User: How can a nanobody grip a mostly helical surface where exposed aliphatic and aromatic side chains lie among charged ones? The target is a putative transcriptional regulator from Herbiconiux.

Target sequence: MGGLPVCDVEVVYSVLGIDPARPELLRTLLALGPTTVEAAARAAGLSDGAALQRDVDELVAAGLVHETADAGERLFTADATAIEAMFHSLWRHIDRFGI

Starting nanobody: QVQLQESGGGLVQPGGSLRLSCAASGRILSNALYSWFRQAPGKEREFVAVANLLLGFAFYADSVQGRFTVSRDDAKNTVYLQMNSLKPEDTAVYYCAIVNLLPGGSFEIYWGQGTQVTVSS

Co-folded model of the target and the binder:
């Protein structure tokens, strides 16, 4: 995959784990564009709290979500290109086992 | 343990459509990957499609891009492959496979038994 970032397998599994909260958050952020954690939680039907903020922070650290500031509010935007690269990296990882 | 049953195969003329179904029983994780493969006689099995339906991302083999679509019926634990504009080269046994992603970076793969698709005049 020339030109696309290669995502660490451990990061991919942390995002795609058993709990659907992180994929739901990513899907919601992709749909809304720049938004607050509170607005994203409301749209996704997720509980807004410390656990959700930790999920957002980890997605930012993984490069899948970008944080900006606007008028004293923290805004978060999903990076569709990075998320697609994560999916490709996951599939390449699985494919190496001879699917 | 997951068991898969494909259905919907058959004989269709070029340009026609079919929808394959993959009914699953057992524990499928919400982040599972749903995939389709096919194997024509005398050829190696080839990738057709893979999707993570929770995130809404999918990709397809170049040969089927724009003609085939993966979808899910949430109420029936069933995954579909909609095949449009079928060509004789699409003739193959089609297999569904479900990949459950496990903690620690491992995964489980479950295969169906296959369903025959024949595209012929």
């Amino acid at each position: 995959m020339g030109g696309l970032p290669v995502c660490d397998v451990e990061v991919v599994y942390s995002v795609l784990g058993i709990d659907p909260a992180r994929p739901e958050l990513l899907r919601t952020l992709l749909a809304l564009g720049p938004t607050t954690v509170e607005a994203a939680a409301r749209a996704a039907g997720l509980s807004d709290g410390a656990a959700l903020q930790r999920d957002v922070d980890e997605l930012v650290a993984a490069g899948l979500v970008h944080e900006t500031a606007d008028a004293g509010e923290r805004l978060f935007t999903a990076d569709a290109t990075a998320i697609e690269a994560m999916f490709h990296s996951l599939w390449r990882h699985i494919d190496r086992f001879g699917i | 343990q997951v068991q898969l049953q494909e259905s919907g195969g058959g004989l269709v003329q070029p340009g026609g459509s079919l929808r394959l179904s993959c009914a699953a029983s057992g524990r499928i994780l919400s982040n599972a990957l749903y995939s389709w493969f096919r194997q024509a006689p005398g050829k190696e099995r080839e990738f057709v499609a893979v999707a993570n339906l929770l995130l809404g991302f999918a990709f397809y083999a170049d040969s089927v891009q724009g003609r085939f679509t993966v979808s899910r019926d949430d109420a029936k634990n069933t995954v579909y492959l909609q095949m449009n504009s079928l060509k004789p080269e699409d003739t193959a046994v089609y297999y569904c496979a479900i990949v459950n992603l496990l903690p620690g970076g491992s995964f489980e793969i479950y295969w169906g038994q296959g369903t025959q698709v024949t595209v012929s005049s």

Model: It has to cover the nonpolar groups without crowding them or stranding a charge away from water. Here binder CDR2 lies against target F87, CDR3 reaches target Y13 and I94, and the framework meets target W91 and I99. Numbering is sequential along each chain, not an antibody scheme. All structures and binding effects are computed, and none is measured.

User: Taking the start as the running best, what do L101W and I109F do in CDR3?

Model: The mutant ranks far lower. Binder L101 sits against target Y13, L16 and L90, and binder I109 against target I99. With aromatic rings at both positions, no reliable pose emerges. Crowding is plausible, though either substitution could be responsible.

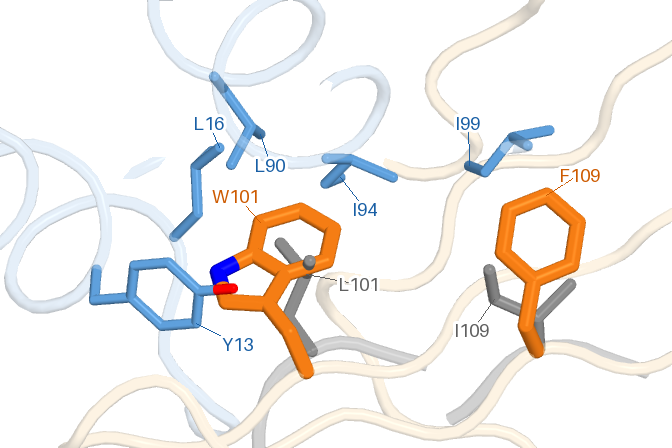
L101W and I109F laid onto the earlier pose near target Y13, L16, L90 and I99, with old side chains gray, new ones orange and target residues blue. Throughout, dashed lines are the polar contacts of just the one model drawn; the text counts only contacts that most of the models share.

User: What about L54Y with F57I in CDR2?

Model: This is a far poorer predicted binder. Binder L54 touches target P23, while F57 spans target L30, I83, E84 and F87. The mutant's placement is uncertain, so its contacts cannot explain the drop.

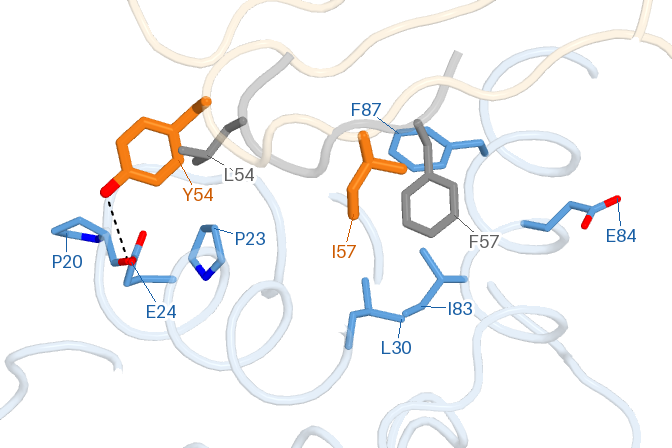
L54Y and F57I near target P23, L30, I83 and F87.

User: And N52S with F57E?

Model: It ranks far worse. Both original side chains rest on target F87, and the mutant has no trustworthy pose. Glutamate may be unwelcome beside nonpolar residues and the target's acidic E84, but the serine could also contribute.

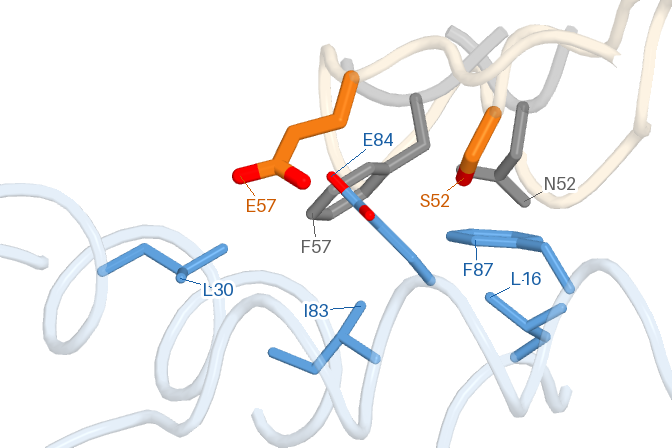
N52S and F57E near target I83, E84 and F87.

User: How does F57V fare with V99I in CDR3?

Model: It ranks higher and becomes the running best. Binder V57 keeps only target F87 from the old ring's contacts, while binder L55 picks up target I83. At binder position 99, valine only grazes target I94, whereas isoleucine packs against target W91 and I94. The extra carbon may fill a nonpolar gap, though neither substitution is tested alone.

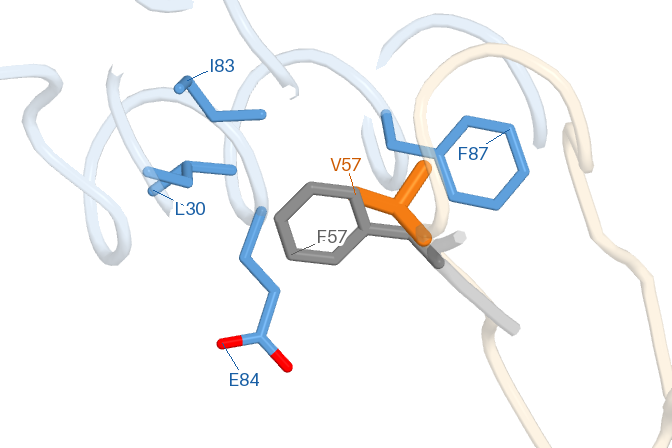
F57V beside target L30, I83, E84 and F87.

User: From there, what happens with L102D, G105P and S106K in CDR3?

Model: The mutant is predicted to bind far worse. Binder L102 only brushes target Y13, but the backbones of G105 and S106 hydrogen-bond to it, and G105 also bonds to target H93. No dependable pose remains. Proline lacks an amide hydrogen and restricts the backbone, so it may disrupt this arrangement.

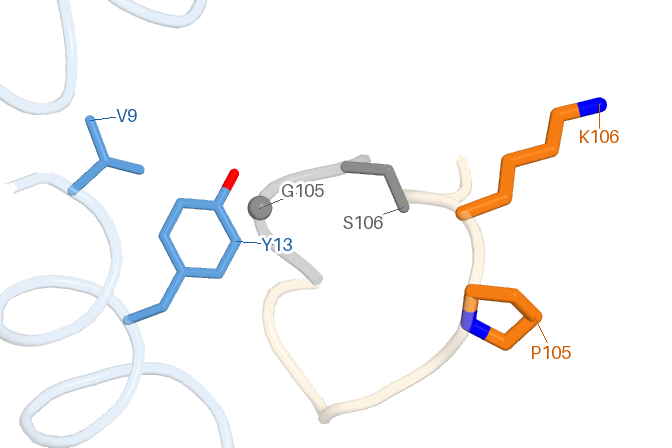
G105P and S106K laid onto the earlier pose near target V9 and Y13.

User: And G105P paired with I109R?

Model: That also ranks far lower. Besides altering the backbone that bonds to target Y13 and H93, it puts a charge where binder I109 meets target I99. The pose is again unresolved. Proline is the shared suspect, but it never appears alone.

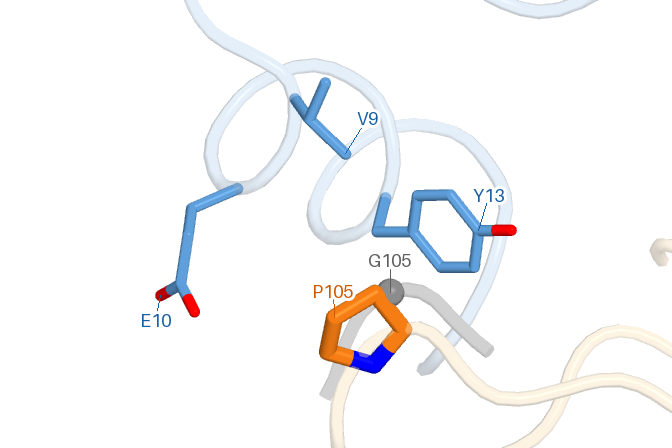
G105P laid onto the earlier pose near target V9, E10 and Y13.

User: What does L33F in CDR1 do with G105T?

Model: It ranks worse. Binder F33 keeps leucine's contacts with target F87 and L90 and adds target W91 and I94. Binder T105 reaches target V9, E10 and Y13, retaining the backbone bond to target H93 but losing the one to Y13. Broader contact evidently does not guarantee a better predicted fit.

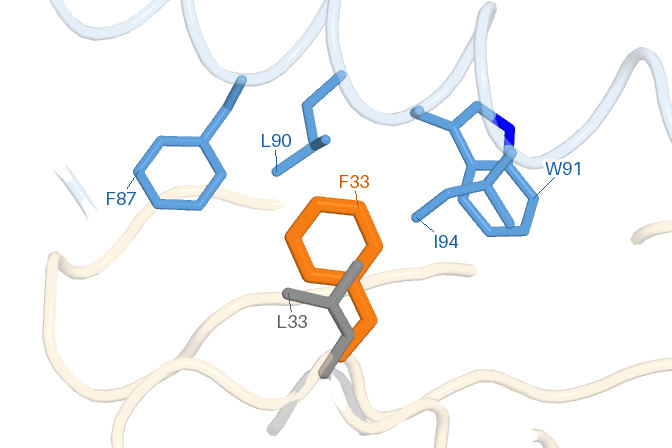
L33F beside target F87, L90, W91 and I94.

User: How about G105D with S106I?

Model: This is a poorer predicted binder. The nanobody adopts a different pose, with binder D105 forming a salt bridge to target R92 and I106 making no lasting contact. Both positions give up their backbone bonds to target Y13, and the new charge pair apparently does not compensate.

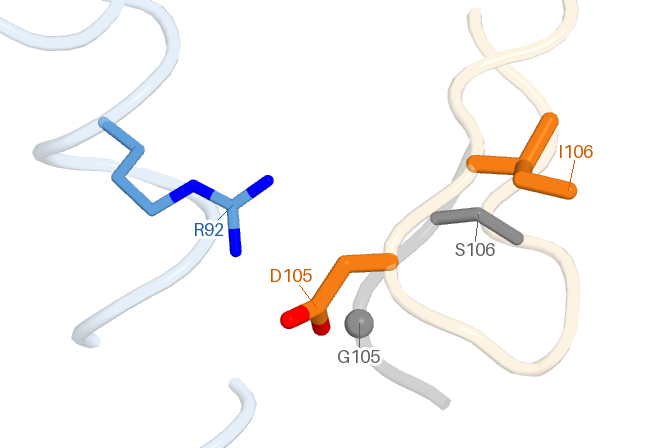
G105D and S106I near target R92, with the old binder laid onto the new pose.

User: What comes of L33I and L101Y?

Model: The mutant ranks far worse. Both binder leucines touch target L90, with L33 also on target F87 and L101 on target Y13 and L16. No clear pose survives. Earlier branching at 33 or a ring at 101 might spoil the fit.

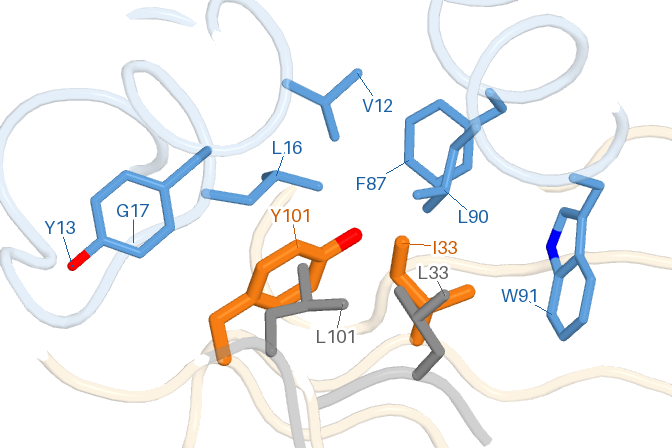
L33I and L101Y near target Y13, L16, F87 and L90.

User: And F59V in CDR2 with G105E?

Model: It is predicted to bind far worse. Binder F59 covers target F87, H88 and W91, a span that valine probably cannot match, and glutamate brings charge to the loop beside target Y13. Without a credible pose, both explanations remain guesses.

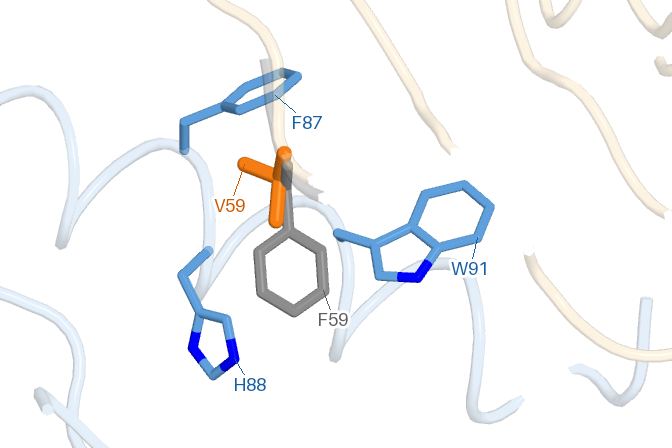
F59V laid onto the earlier pose near target F87, H88 and W91.

User: What if CDR3 takes I99K and L101D?

Model: The result ranks far lower. Binder I99 lies on target W91 and I94, and binder L101 on target Y13, L16 and L90. The mutant cannot be placed with confidence, plausibly because burying charges on this oily surface strips them of water.

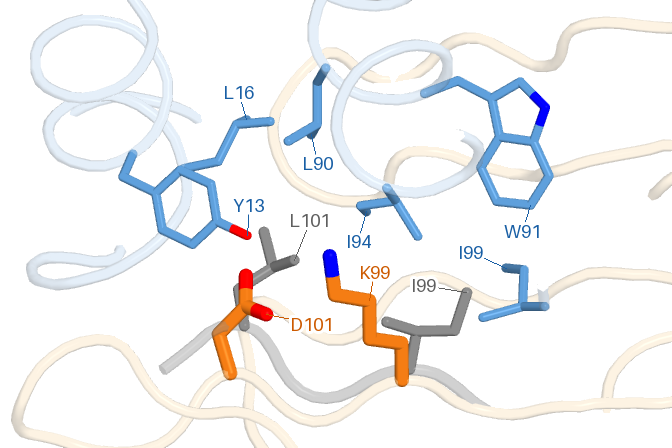
I99K and L101D laid onto the earlier pose near target L16, L90, W91 and I94.

User: How does L33I fare with V50D in CDR2?

Model: It is a far poorer predicted binder. Binder V50 rests on target F87 and W91, unpromising neighbors for a carboxylate, and L33 on target F87 and L90. The pose becomes unreliable, as in the other L33I mutant, so aspartate cannot take all the blame.

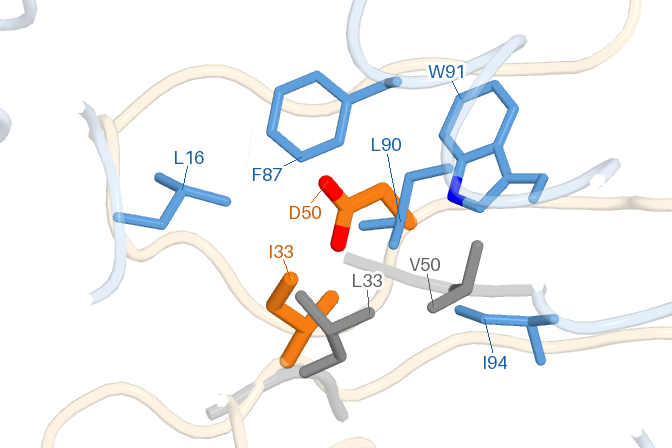
L33I and V50D near target F87, L90 and W91.

User: What about A51T and V57K in CDR2?

Model: That mutant ranks far worse. Binder A51 hardly reaches target F87, while V57 sits against it. No convincing pose is found. Along with the glutamate mutant, this suggests that charge suits position 57 poorly, although both carry another substitution.

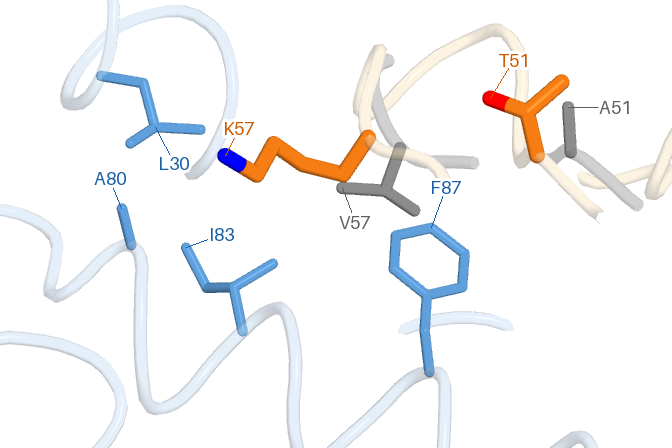
A51T and V57K near target L30, I83 and F87.

User: And V57L with L101W?

Model: It is predicted to bind far worse. Binder L57 trades target F87 for L30. Binder W101 keeps leucine's partners and adds target V12 and G17, but binder F59 loses target W91, and G105 loses its bond to target H93. The larger side chains may push their neighbors out of position.

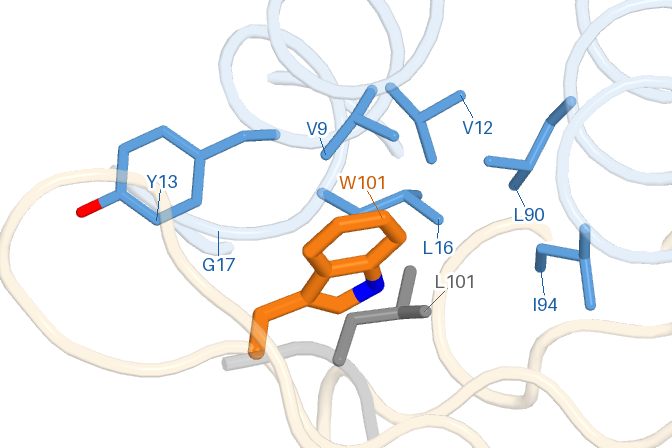
L101W among target V12, Y13, L16, G17 and L90.

User: What do A58S in CDR2, G105T and S106G do together?

Model: They rank better, making this the running best. Binder T105 packs against target V9, E10 and Y13 while keeping both backbone bonds, to target Y13 and H93. Binder G106 preserves serine's backbone bond to target Y13, and position 58 still only skims target F87. Framework R45 gains a hydrogen bond to the backbone of target I99.

The earlier T105 mutant, with F33 and S106, ranks worse, so context seems to matter. Glycine's flexibility may let the loop accommodate threonine.

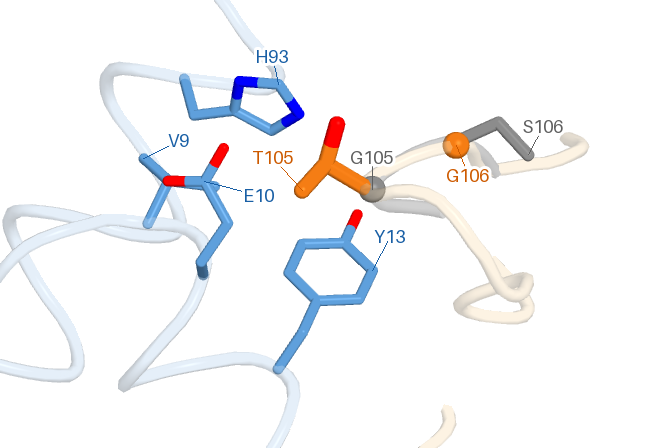
G105T and S106G beside target V9, E10, Y13 and H93.

User: On that background, what about N52L and F59H in CDR2?

Model: The mutant ranks higher and takes over as the running best. Binder L52 keeps asparagine's contact with target F87 and adds target L16. Binder H59 holds target F87 and H88 but lets go of W91. Binder L54 and L55 now touch target R27, though L53 loses its backbone bond to that residue. Leucine bridging nonpolar side chains may outweigh the losses, but its effect is not isolated.

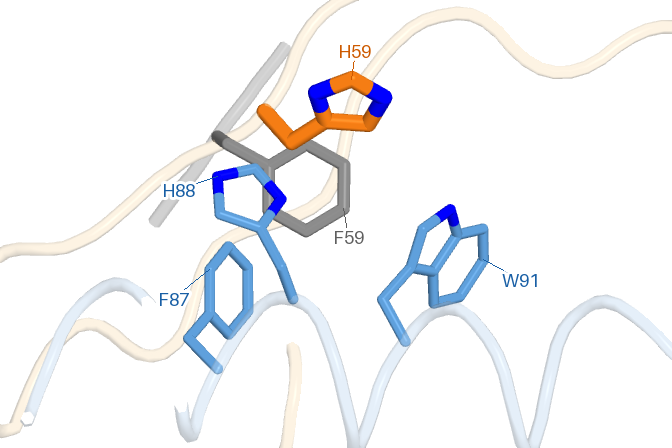
F59H beside target F87, H88 and W91.

User: And G56D in CDR2 with L102V?

Model: It ranks about the same, so the running best stays. Binder position 56 has no persistent target contact as glycine or aspartate, and position 102 only grazes target Y13 as leucine or valine. Lying at the margin probably explains their tolerance.

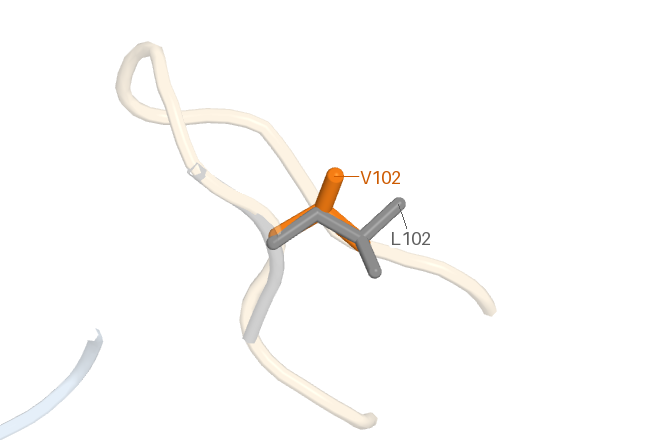
L102V, with no target residue close enough to be drawn.

User: What does L33V do with G106T?

Model: It ranks lower. Binder L33 packs against target L90, which the shorter valine scarcely reaches. Binder T106 retains the backbone bond to target Y13, but T105 loses its own. Either change could account for the decline.

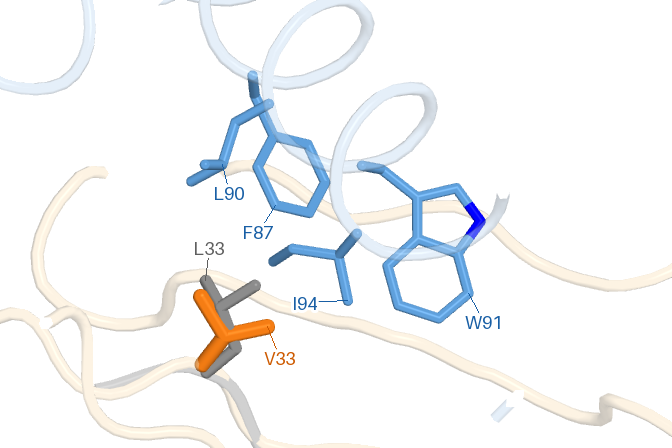
L33V near target F87, L90, W91 and I94.

User: Which design comes out best overall?

Model: The one carrying N52L, F57V, A58S, F59H, V99I, G105T and S106G. It ranks far higher than the start and has a confidently predicted interface.

Its sequence: QVQLQESGGGLVQPGGSLRLSCAASGRILSNALYSWFRQAPGKEREFVAVALLLLGVSHYADSVQGRFTVSRDDAKNTVYLQMNSLKPEDTAVYYCAIINLLPGTGFEIYWGQGTQVTVSS

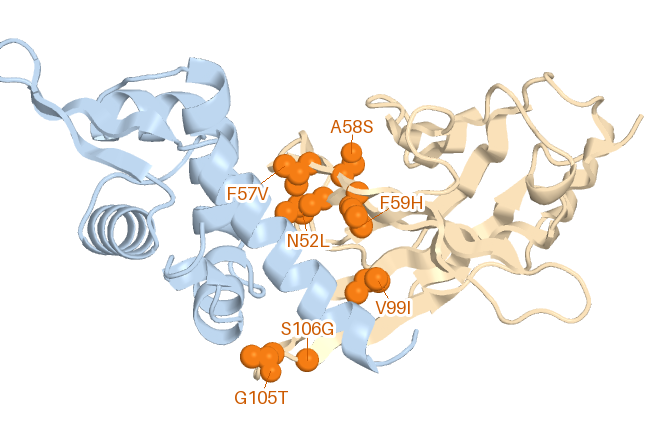
The whole final complex, with the target pale blue, the binder pale orange and side chains that differ from the start as orange spheres.

User: What does this target want from a binder?

Model: The predictions favor well-fitted nonpolar side chains, chiefly aliphatic ones. That means binder leucines at 33, 52 and 101 over target L16, F87 and L90, valines at 50 and 57 on target W91 and F87, and isoleucine at 99 on target I94. Binder L54 and L55 cover the target helix from P23 to L30. Rings have a place at binder F47 on target W91, H59 on target F87 and H88, and F107 on target I94 and F97, while binder F37 and I109 meet target I99.

The favored polar contacts involve backbone: binder T105 and G106 bond to target Y13, T105 also to target H93, and binder N31 to the main chain of target L16 and G17.

The predictions disfavor charge at binder 50, 57, 99, 101, 105 and 109, large rings at 101, proline at 105, and the tested replacements for L33. These all come from combined substitutions, so each warning is an inference. Peripheral binder positions 56 and 102 appear to leave more freedom.